User: Which surface of the DUF4777 domain-containing protein from the obscura subgroup does this minibinder cover?

Target sequence: MTSCFNISSLNQLWPVDPRLLTQSILFVVMDGRGPMTDTEIIASVGARHHRSDPDFKRQVRELLREIVSLGSLRRKQNLYSLPGQRLSKQHRAQ

Starting binder: MSEEERRRRLRREGMERFLEMWDEASEEEKEELKRGFEEALEELFGMEAEDARELLQAFARAYEHARARAQ

In silico complex, binder last:
């Protein structure tokens, strides 16, 4: 019999810890072979956290905005990249 | 595993360690930590000094912001 006063069950749907999610976003972009769209970042980070629900996707998009505002990611036409990195996918893939 | 994949993994592990150490560092230690990792990125991965500095600053800034949000 489930406990009807178990509030912790409702809190299991809470957002992922912003520190963990921020780290995941940065590392996903760093490991990328070039600039990434928000959709690509959400999919990759979601795979790491085993999440794909709409609330998670909204959380990642919100964090992306904040991280760009800080100057910790660059955004150009919905493509995200890390500052100070030259991301090249052209002929030097060898 | 290719040489390039090995280098990327090593760099990722280095940045993970940077954040772990940053999390426990005092404000004074943070400046030394950045300098040490800047040199490591230059020496081990051939990054230009400016790029290494910008990368570490980006990670540190985002980490501090997220810490504040998490309380």
């Amino acid at each position: 019999m489930t406990s009807c006063f178990n509030i912790s069950s409702l809190n299991q749907l809470w957002p992922v810890d912003p520190r963990l999610l921020t780290q995941s976003i940065l590392f996903v972009v760093m490991d990328g072979r070039g600039p990434m769209t928000d959709t690509e970042i959400i999919a990759s980070v979601g795979a790491r956290h085993h999440r794909s629900d709409p609330d998670f996707k909204r959380q990642v998009r919100e964090l992306l905005r904040e991280i760009v505002s800080l100057g910790s990611l660059r955004r150009k036409q919905n493509l995200y990249s890390l500052p100070g990195q030259r991301l090249s996918k052209q002929h030097r893939a060898q | 595993m290719s040489e390039e994949e090995r280098r990327r993994r090593l760099r990722r592990e280095g940045m993970e360690r940077f954040l772990e150490m940053w999390d426990e560092a005092s404000e004074e230690e943070k400046e030394e930590l950045k300098r040490g990792f800047e040199e490591a990125l230059e020496e081990l991965f051939g990054m230009e000094a400016e790029d290494a500095r910008e990368l570490l600053q980006a990670f540190a800034r985002a980490y501090e912001h997220a810490r504040a949000r998490a309380q």

Expert: It covers a largely helical surface, where the target's Leu26, Phe27, Met30 and Leu82 form a hydrophobic patch bordered by polar residues such as Arg19, Asp31 and Ser72. The binder meets it with its first and third helices. Every structure and binding effect described here is computed, not measured.

User: What happens with the binder's arginine 8 to lysine?

Expert: The candidate ranks about level with the start, which is kept. In the first helix, Arg8 sits near the target's like-charged Arg33. Lysine instead rests against the target's Asp31 and hydrogen-bonds to its backbone, with no clear predicted gain.

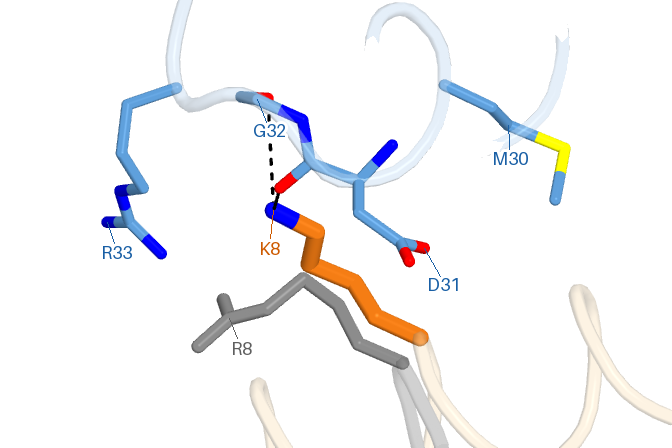
Arginine 8 to lysine, with the old side chain gray, the new one orange, and target residues including Asp31 and Arg33 blue. Only one of the repeated predictions is pictured each time, with dashes for its possible hydrogen bonds; the description keeps to bonds found in a majority of the models.

User: And leucine 19 to phenylalanine, in the same helix?

Expert: It ranks far lower. Both side chains touch the target's Gln23 and Phe27, but the binder's Phe59 now loses the target's Met30. In these surroundings, the larger ring may disturb neighboring packing.

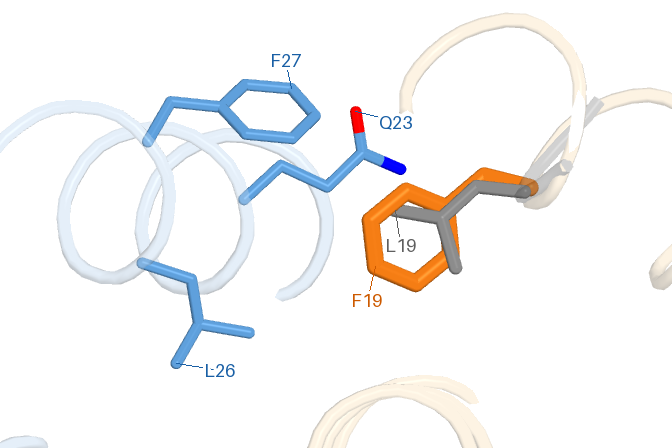
Leucine 19 to phenylalanine beside the target's Gln23, Leu26 and Phe27.

User: What about methionine 15 to tyrosine, glutamate 54 to leucine, phenylalanine 59 to glutamate and alanine 62 to arginine together?

Expert: The calculation strongly disfavors them and finds no reliable placement. Originally, the binder's Met15 and Phe59 cover the hydrophobic patch, Glu54 pairs with the target's Arg74, and Ala62 makes a backbone hydrogen bond to its Ser72. Burying a charge at 59 is a plausible cost, though no substitution is isolated.

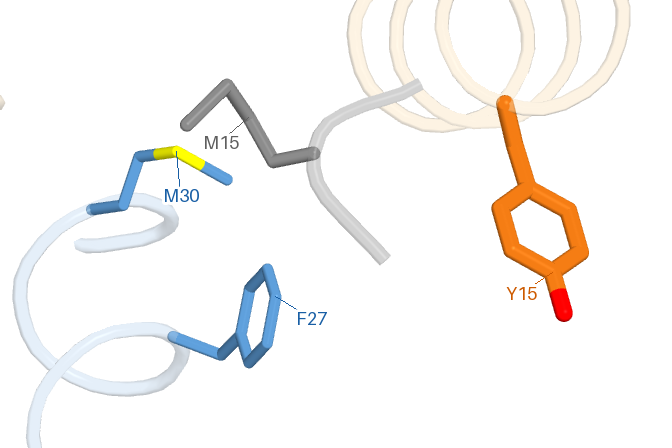
Methionine 15 to tyrosine, laid onto the earlier pose, with the target's Phe27 and Met30.

User: Suppose we combine arginine 8 to aspartate, aspartate 51 to histidine, phenylalanine 59 to aspartate and alanine 66 to tryptophan?

Expert: Predicted binding weakens greatly, and the pose is uncertain. The binder's Asp51 originally touches the target's Gly84, and Ala66 its Arg19 and Thr22. An acid again replaces the central ring at 59, but any of these changes could contribute.

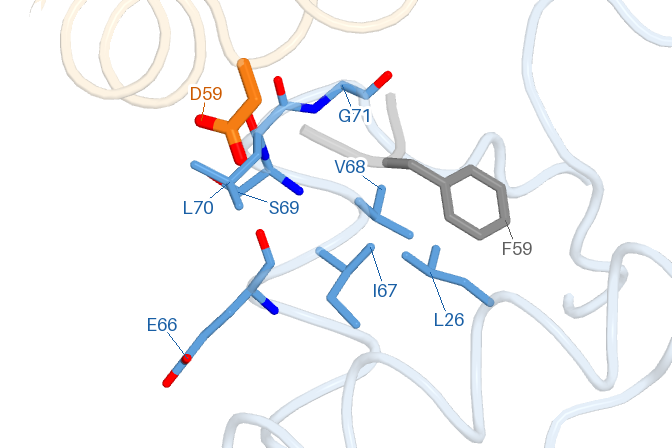
Phenylalanine 59 to aspartate, laid onto the earlier pose, with target residues including Leu26, Ile67 and Leu70.

User: How does leucine 55 to phenylalanine fare?

Expert: Much lower in the ranking, with no dependable pose. The third helix's Leu55 lies against the target's Leu82. Phenylalanine is also hydrophobic, so the trouble is probably size or shape.

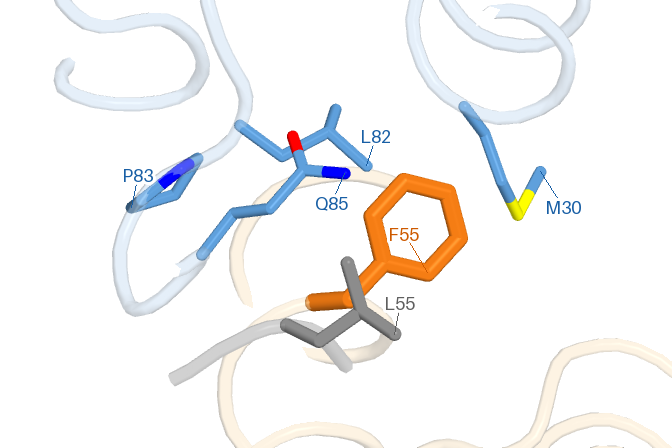
Leucine 55 to phenylalanine near the target's Met30, Leu82 and Pro83.

User: And arginine 61 to asparagine?

Expert: Predicted binding is essentially unchanged, so the start stays. From the third helix, Arg61 hydrogen-bonds to the backbone of the target's Leu70 and Gly71, whereas the shorter asparagine only grazes its Leu70 and Ser72. Those bonds apparently add little.

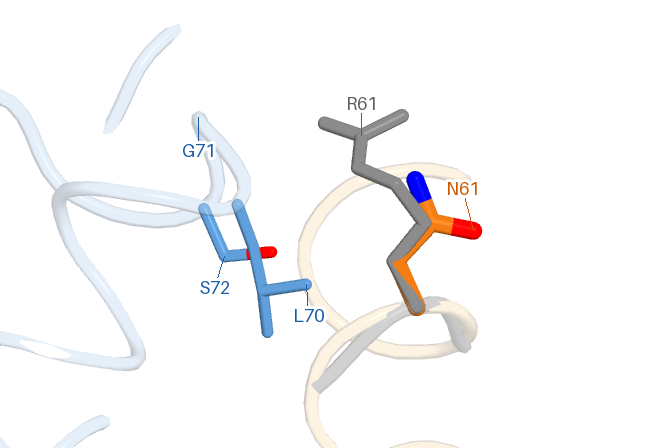
Arginine 61 to asparagine by the target's Leu70, Gly71 and Ser72.

User: What of arginine 11 to leucine, methionine 15 to phenylalanine, leucine 19 to phenylalanine and glutamate 64 to isoleucine?

Expert: This set is heavily disfavored by the calculation. The binder's Leu11 meets the target's Met30 more fully than arginine does, and Phe15 keeps methionine's partners, Phe27 and Met30. However, Phe19 loses the target's Phe27 and only skims its Gln23, which may matter. Position 64 makes no lasting contact either way.

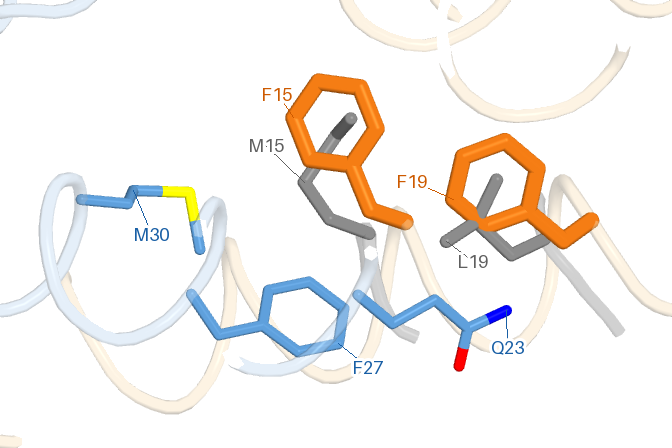
Methionine 15 and leucine 19, each to phenylalanine, with the target's Gln23, Phe27 and Met30.

User: What does arginine 67 to isoleucine do?

Expert: It is predicted to strengthen binding, and this candidate becomes the best design so far. Both residues, near the end of the third helix, lie against the target's Arg19. Isoleucine can cover that arginine's hydrocarbon stretch without bringing another positive charge, a likely reason for the gain.

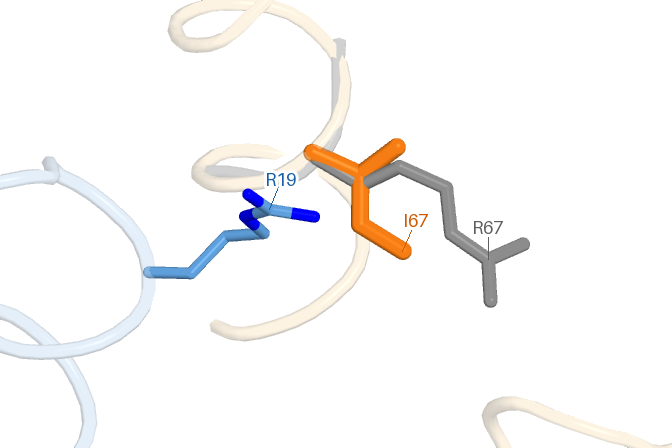
Arginine 67 to isoleucine beside the target's Arg19.

User: Building on that, alanine 66 to leucine?

Expert: The ranking falls sharply, and no convincing pose emerges. The binder's Ala66 fits against the target's Arg19 and Thr22, where there seems to be little room beyond a methyl group.

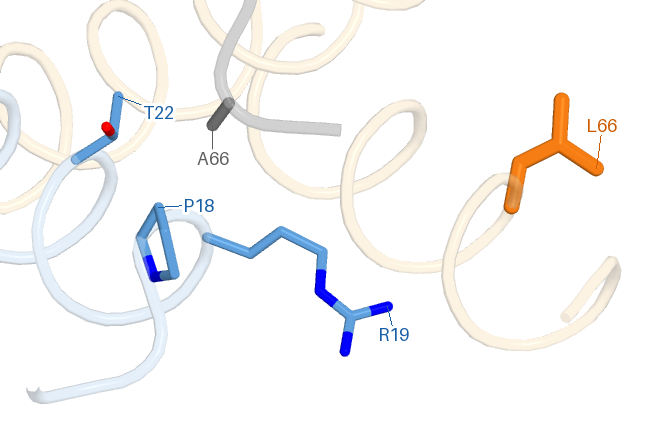
Alanine 66 to leucine, laid onto the earlier pose, with the target's Pro18, Arg19 and Thr22.

User: And methionine 47 to leucine, in a binder loop?

Expert: It ranks far lower. Methionine just brushes the target's Gly84, and leucine has no stable contact. Elsewhere, the binder's Glu16 gains a salt bridge to the target's Arg48, but Arg11, Leu19 and Glu54 lose the target's Met30, Phe27 and Arg74, respectively. The effect may be indirect, through a shift of the helices.

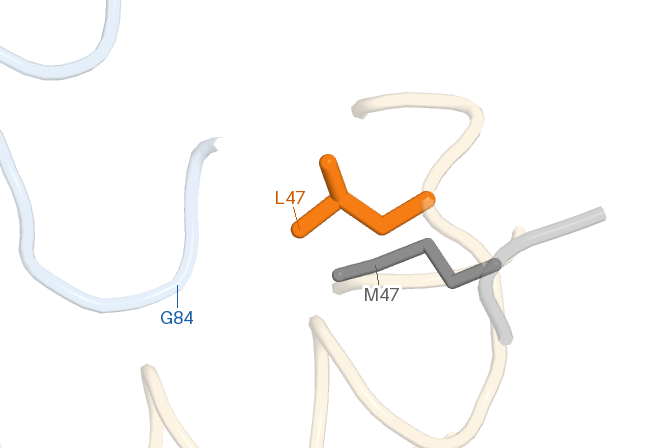
Methionine 47 to leucine near the target's Gly84.

User: How about arginine 11 to lysine, glutamate 54 to arginine, leucine 55 to glycine and isoleucine 67 to valine?

Expert: The calculation disfavors them by a wide margin and cannot place the binder confidently. Arginine at 54 would face the target's Arg74 instead of an opposite charge, while glycine at 55 removes the side chain covering its Leu82 and may loosen the helix. Their separate effects are unknown.

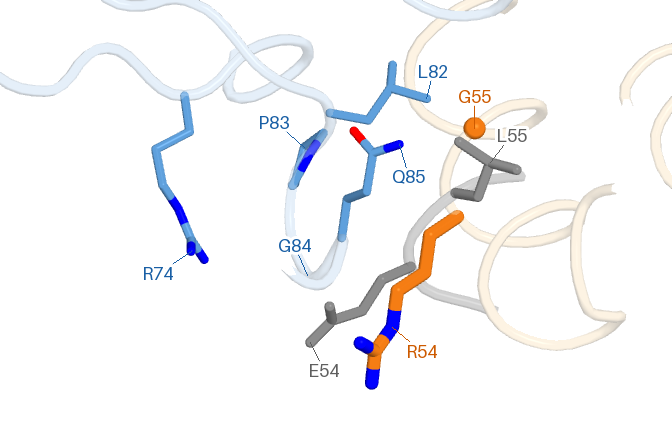
Glutamate 54 to arginine and leucine 55 to glycine, with target residues including Arg74, Leu82 and Pro83.

User: What follows from leucine 19 to lysine?

Expert: Predicted binding is much weaker, without a trustworthy pose. The binder's Leu19 rests on the target's Gln23 and Phe27, and a charge presumably suits that aromatic surface poorly.

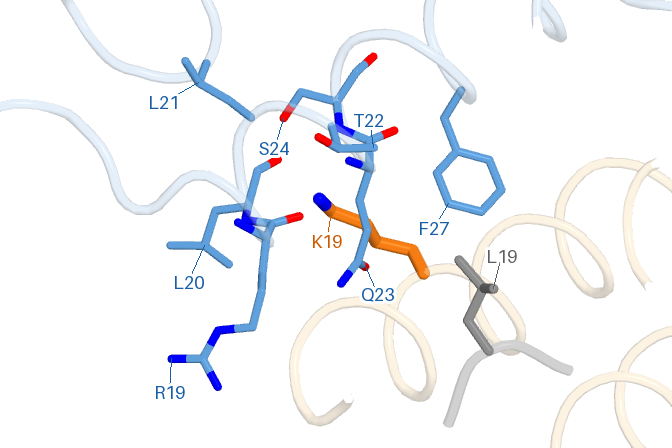
Leucine 19 to lysine, laid onto the earlier pose, with target residues including Gln23 and Phe27.

User: And methionine 15 to phenylalanine, lysine 30 to isoleucine, leucine 44 to glutamate and glutamate 64 to isoleucine?

Expert: The candidate ranks lower. The binder's Phe15 still covers the target's Phe27 and Met30, and the other substituted positions stay clear of the target. Among other shifts, the binder's Leu19 slips off Phe27. The contacts do not single out a cause.

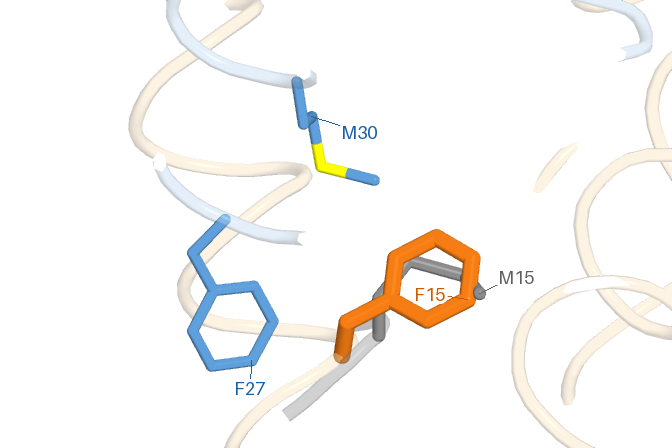
Methionine 15 to phenylalanine against the target's Phe27 and Met30.

User: What about arginine 11 to isoleucine, methionine 15 to leucine, leucine 19 to isoleucine and alanine 66 to asparagine?

Expert: Together they are predicted to weaken binding greatly. The binder's Ile11 and Leu15 keep their predecessors' partners, and Asn66 adds a hydrogen bond to the target's Thr22. But Ile19 leaves the target's Phe27, Leu55 its Leu82, and Phe59 its Met30, while Glu54 loses its salt bridge. The new bond apparently cannot offset these losses.

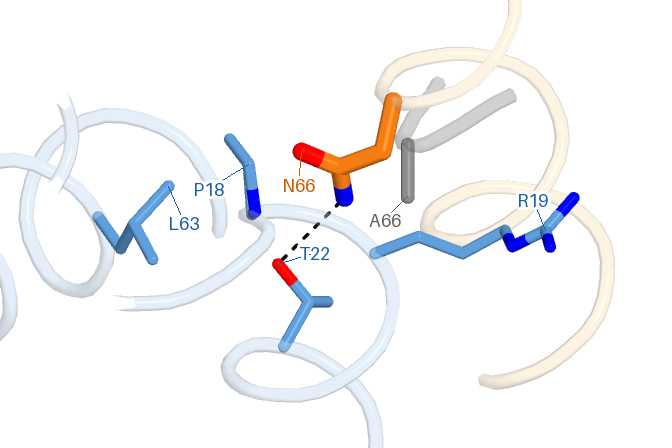
Alanine 66 to asparagine with target residues including Pro18, Arg19 and Thr22.

User: And alanine 66 to tryptophan by itself?

Expert: It ranks far lower, leaving the pose unresolved. As with leucine, a larger side chain probably crowds the target's Arg19 and Thr22, where alanine fits closely.

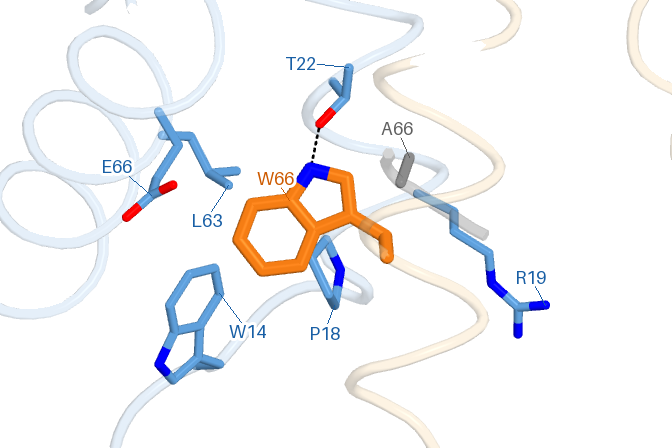
Alanine 66 to tryptophan among target residues including Pro18, Arg19 and Thr22.

User: What happens with arginine 8 to lysine, methionine 15 to phenylalanine, leucine 19 to phenylalanine and aspartate 51 to asparagine?

Expert: The calculation favors this candidate, making it the best design so far. The binder's Lys8 hydrogen-bonds to the backbone of the target's Asp31, and both new rings touch its Phe27, with Phe15 also on Met30 and Phe19 on Gln23. The binder's Arg11 gains a salt bridge to Asp31, and Tyr63 reaches the target's Arg19. Meanwhile, binder positions 51 and 54 lose their salt bridges to the target's Arg86 and Arg74.

Phe19 fares badly in earlier candidates, even alongside Phe15, so its value seems to depend on context. No single substitution can take the credit.

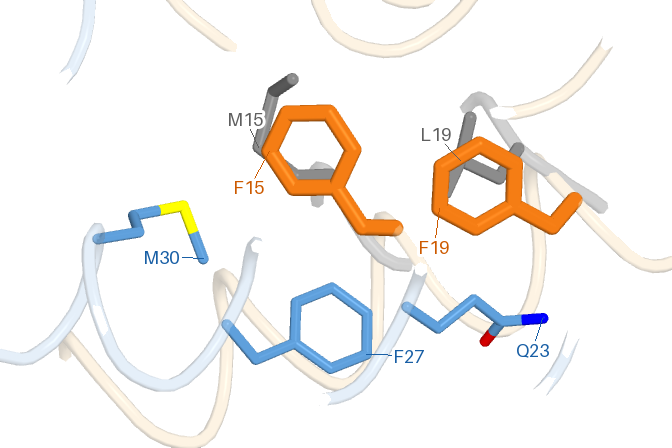
Methionine 15 and leucine 19, each to phenylalanine, beside the target's Gln23, Phe27 and Met30.

User: From there, phenylalanine 15 to leucine?

Expert: That ranks far lower, so Phe15 stays. Leucine touches the same target residues, Phe27 and Met30, so the partners alone do not explain the drop. A broad ring may fill this space better.

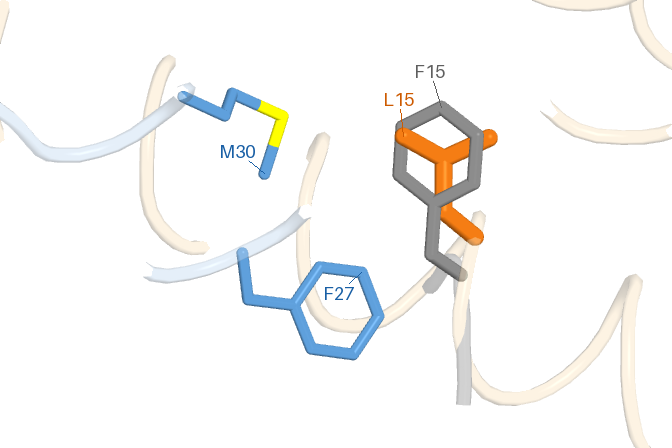
Phenylalanine 15 to leucine with the target's Phe27 and Met30.

User: Which design comes out best overall?

Expert: The one carrying Lys8, Phe15, Phe19, Asn51 and Ile67. It ranks far above the start, with a confidently predicted interface.

Final binder: MSEEERRKRLRREGFERFFEMWDEASEEEKEELKRGFEEALEELFGMEAENARELLQAFARAYEHAIARAQ

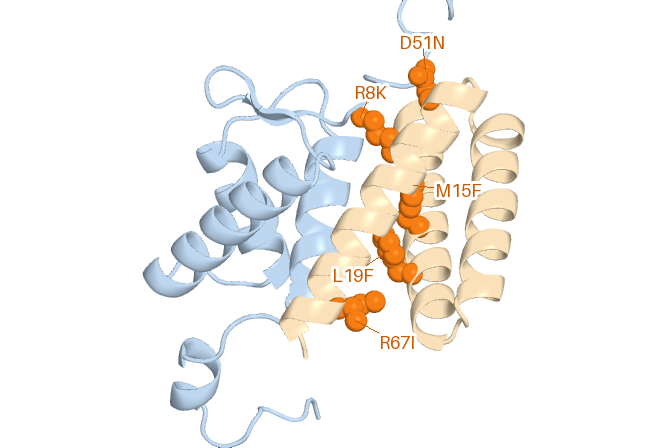
The final complex, with the target pale blue, the binder pale orange, and side chains that differ from the start as orange spheres.

User: So what does this target want from a binder?

Expert: The predictions favor hydrophobic coverage of the target's Leu26, Phe27, Met30 and Leu82, supplied by the binder's Phe15, Leu55 and Phe59, with Phe19 suitable only in the final combination among those tried. Near the target's Arg19, they favor a small alanine at binder position 66 and isoleucine over arginine at 67. At the rim, the binder's Lys8 and Arg11 meet the target's Asp31, while position 61 tolerates asparagine.

They argue against enlarging binder positions 55 or 66, putting lysine at 19, or swapping Phe15 or the loop's Met47 for leucine. Acids at 59 also look unsuitable, though they appear only alongside other substitutions.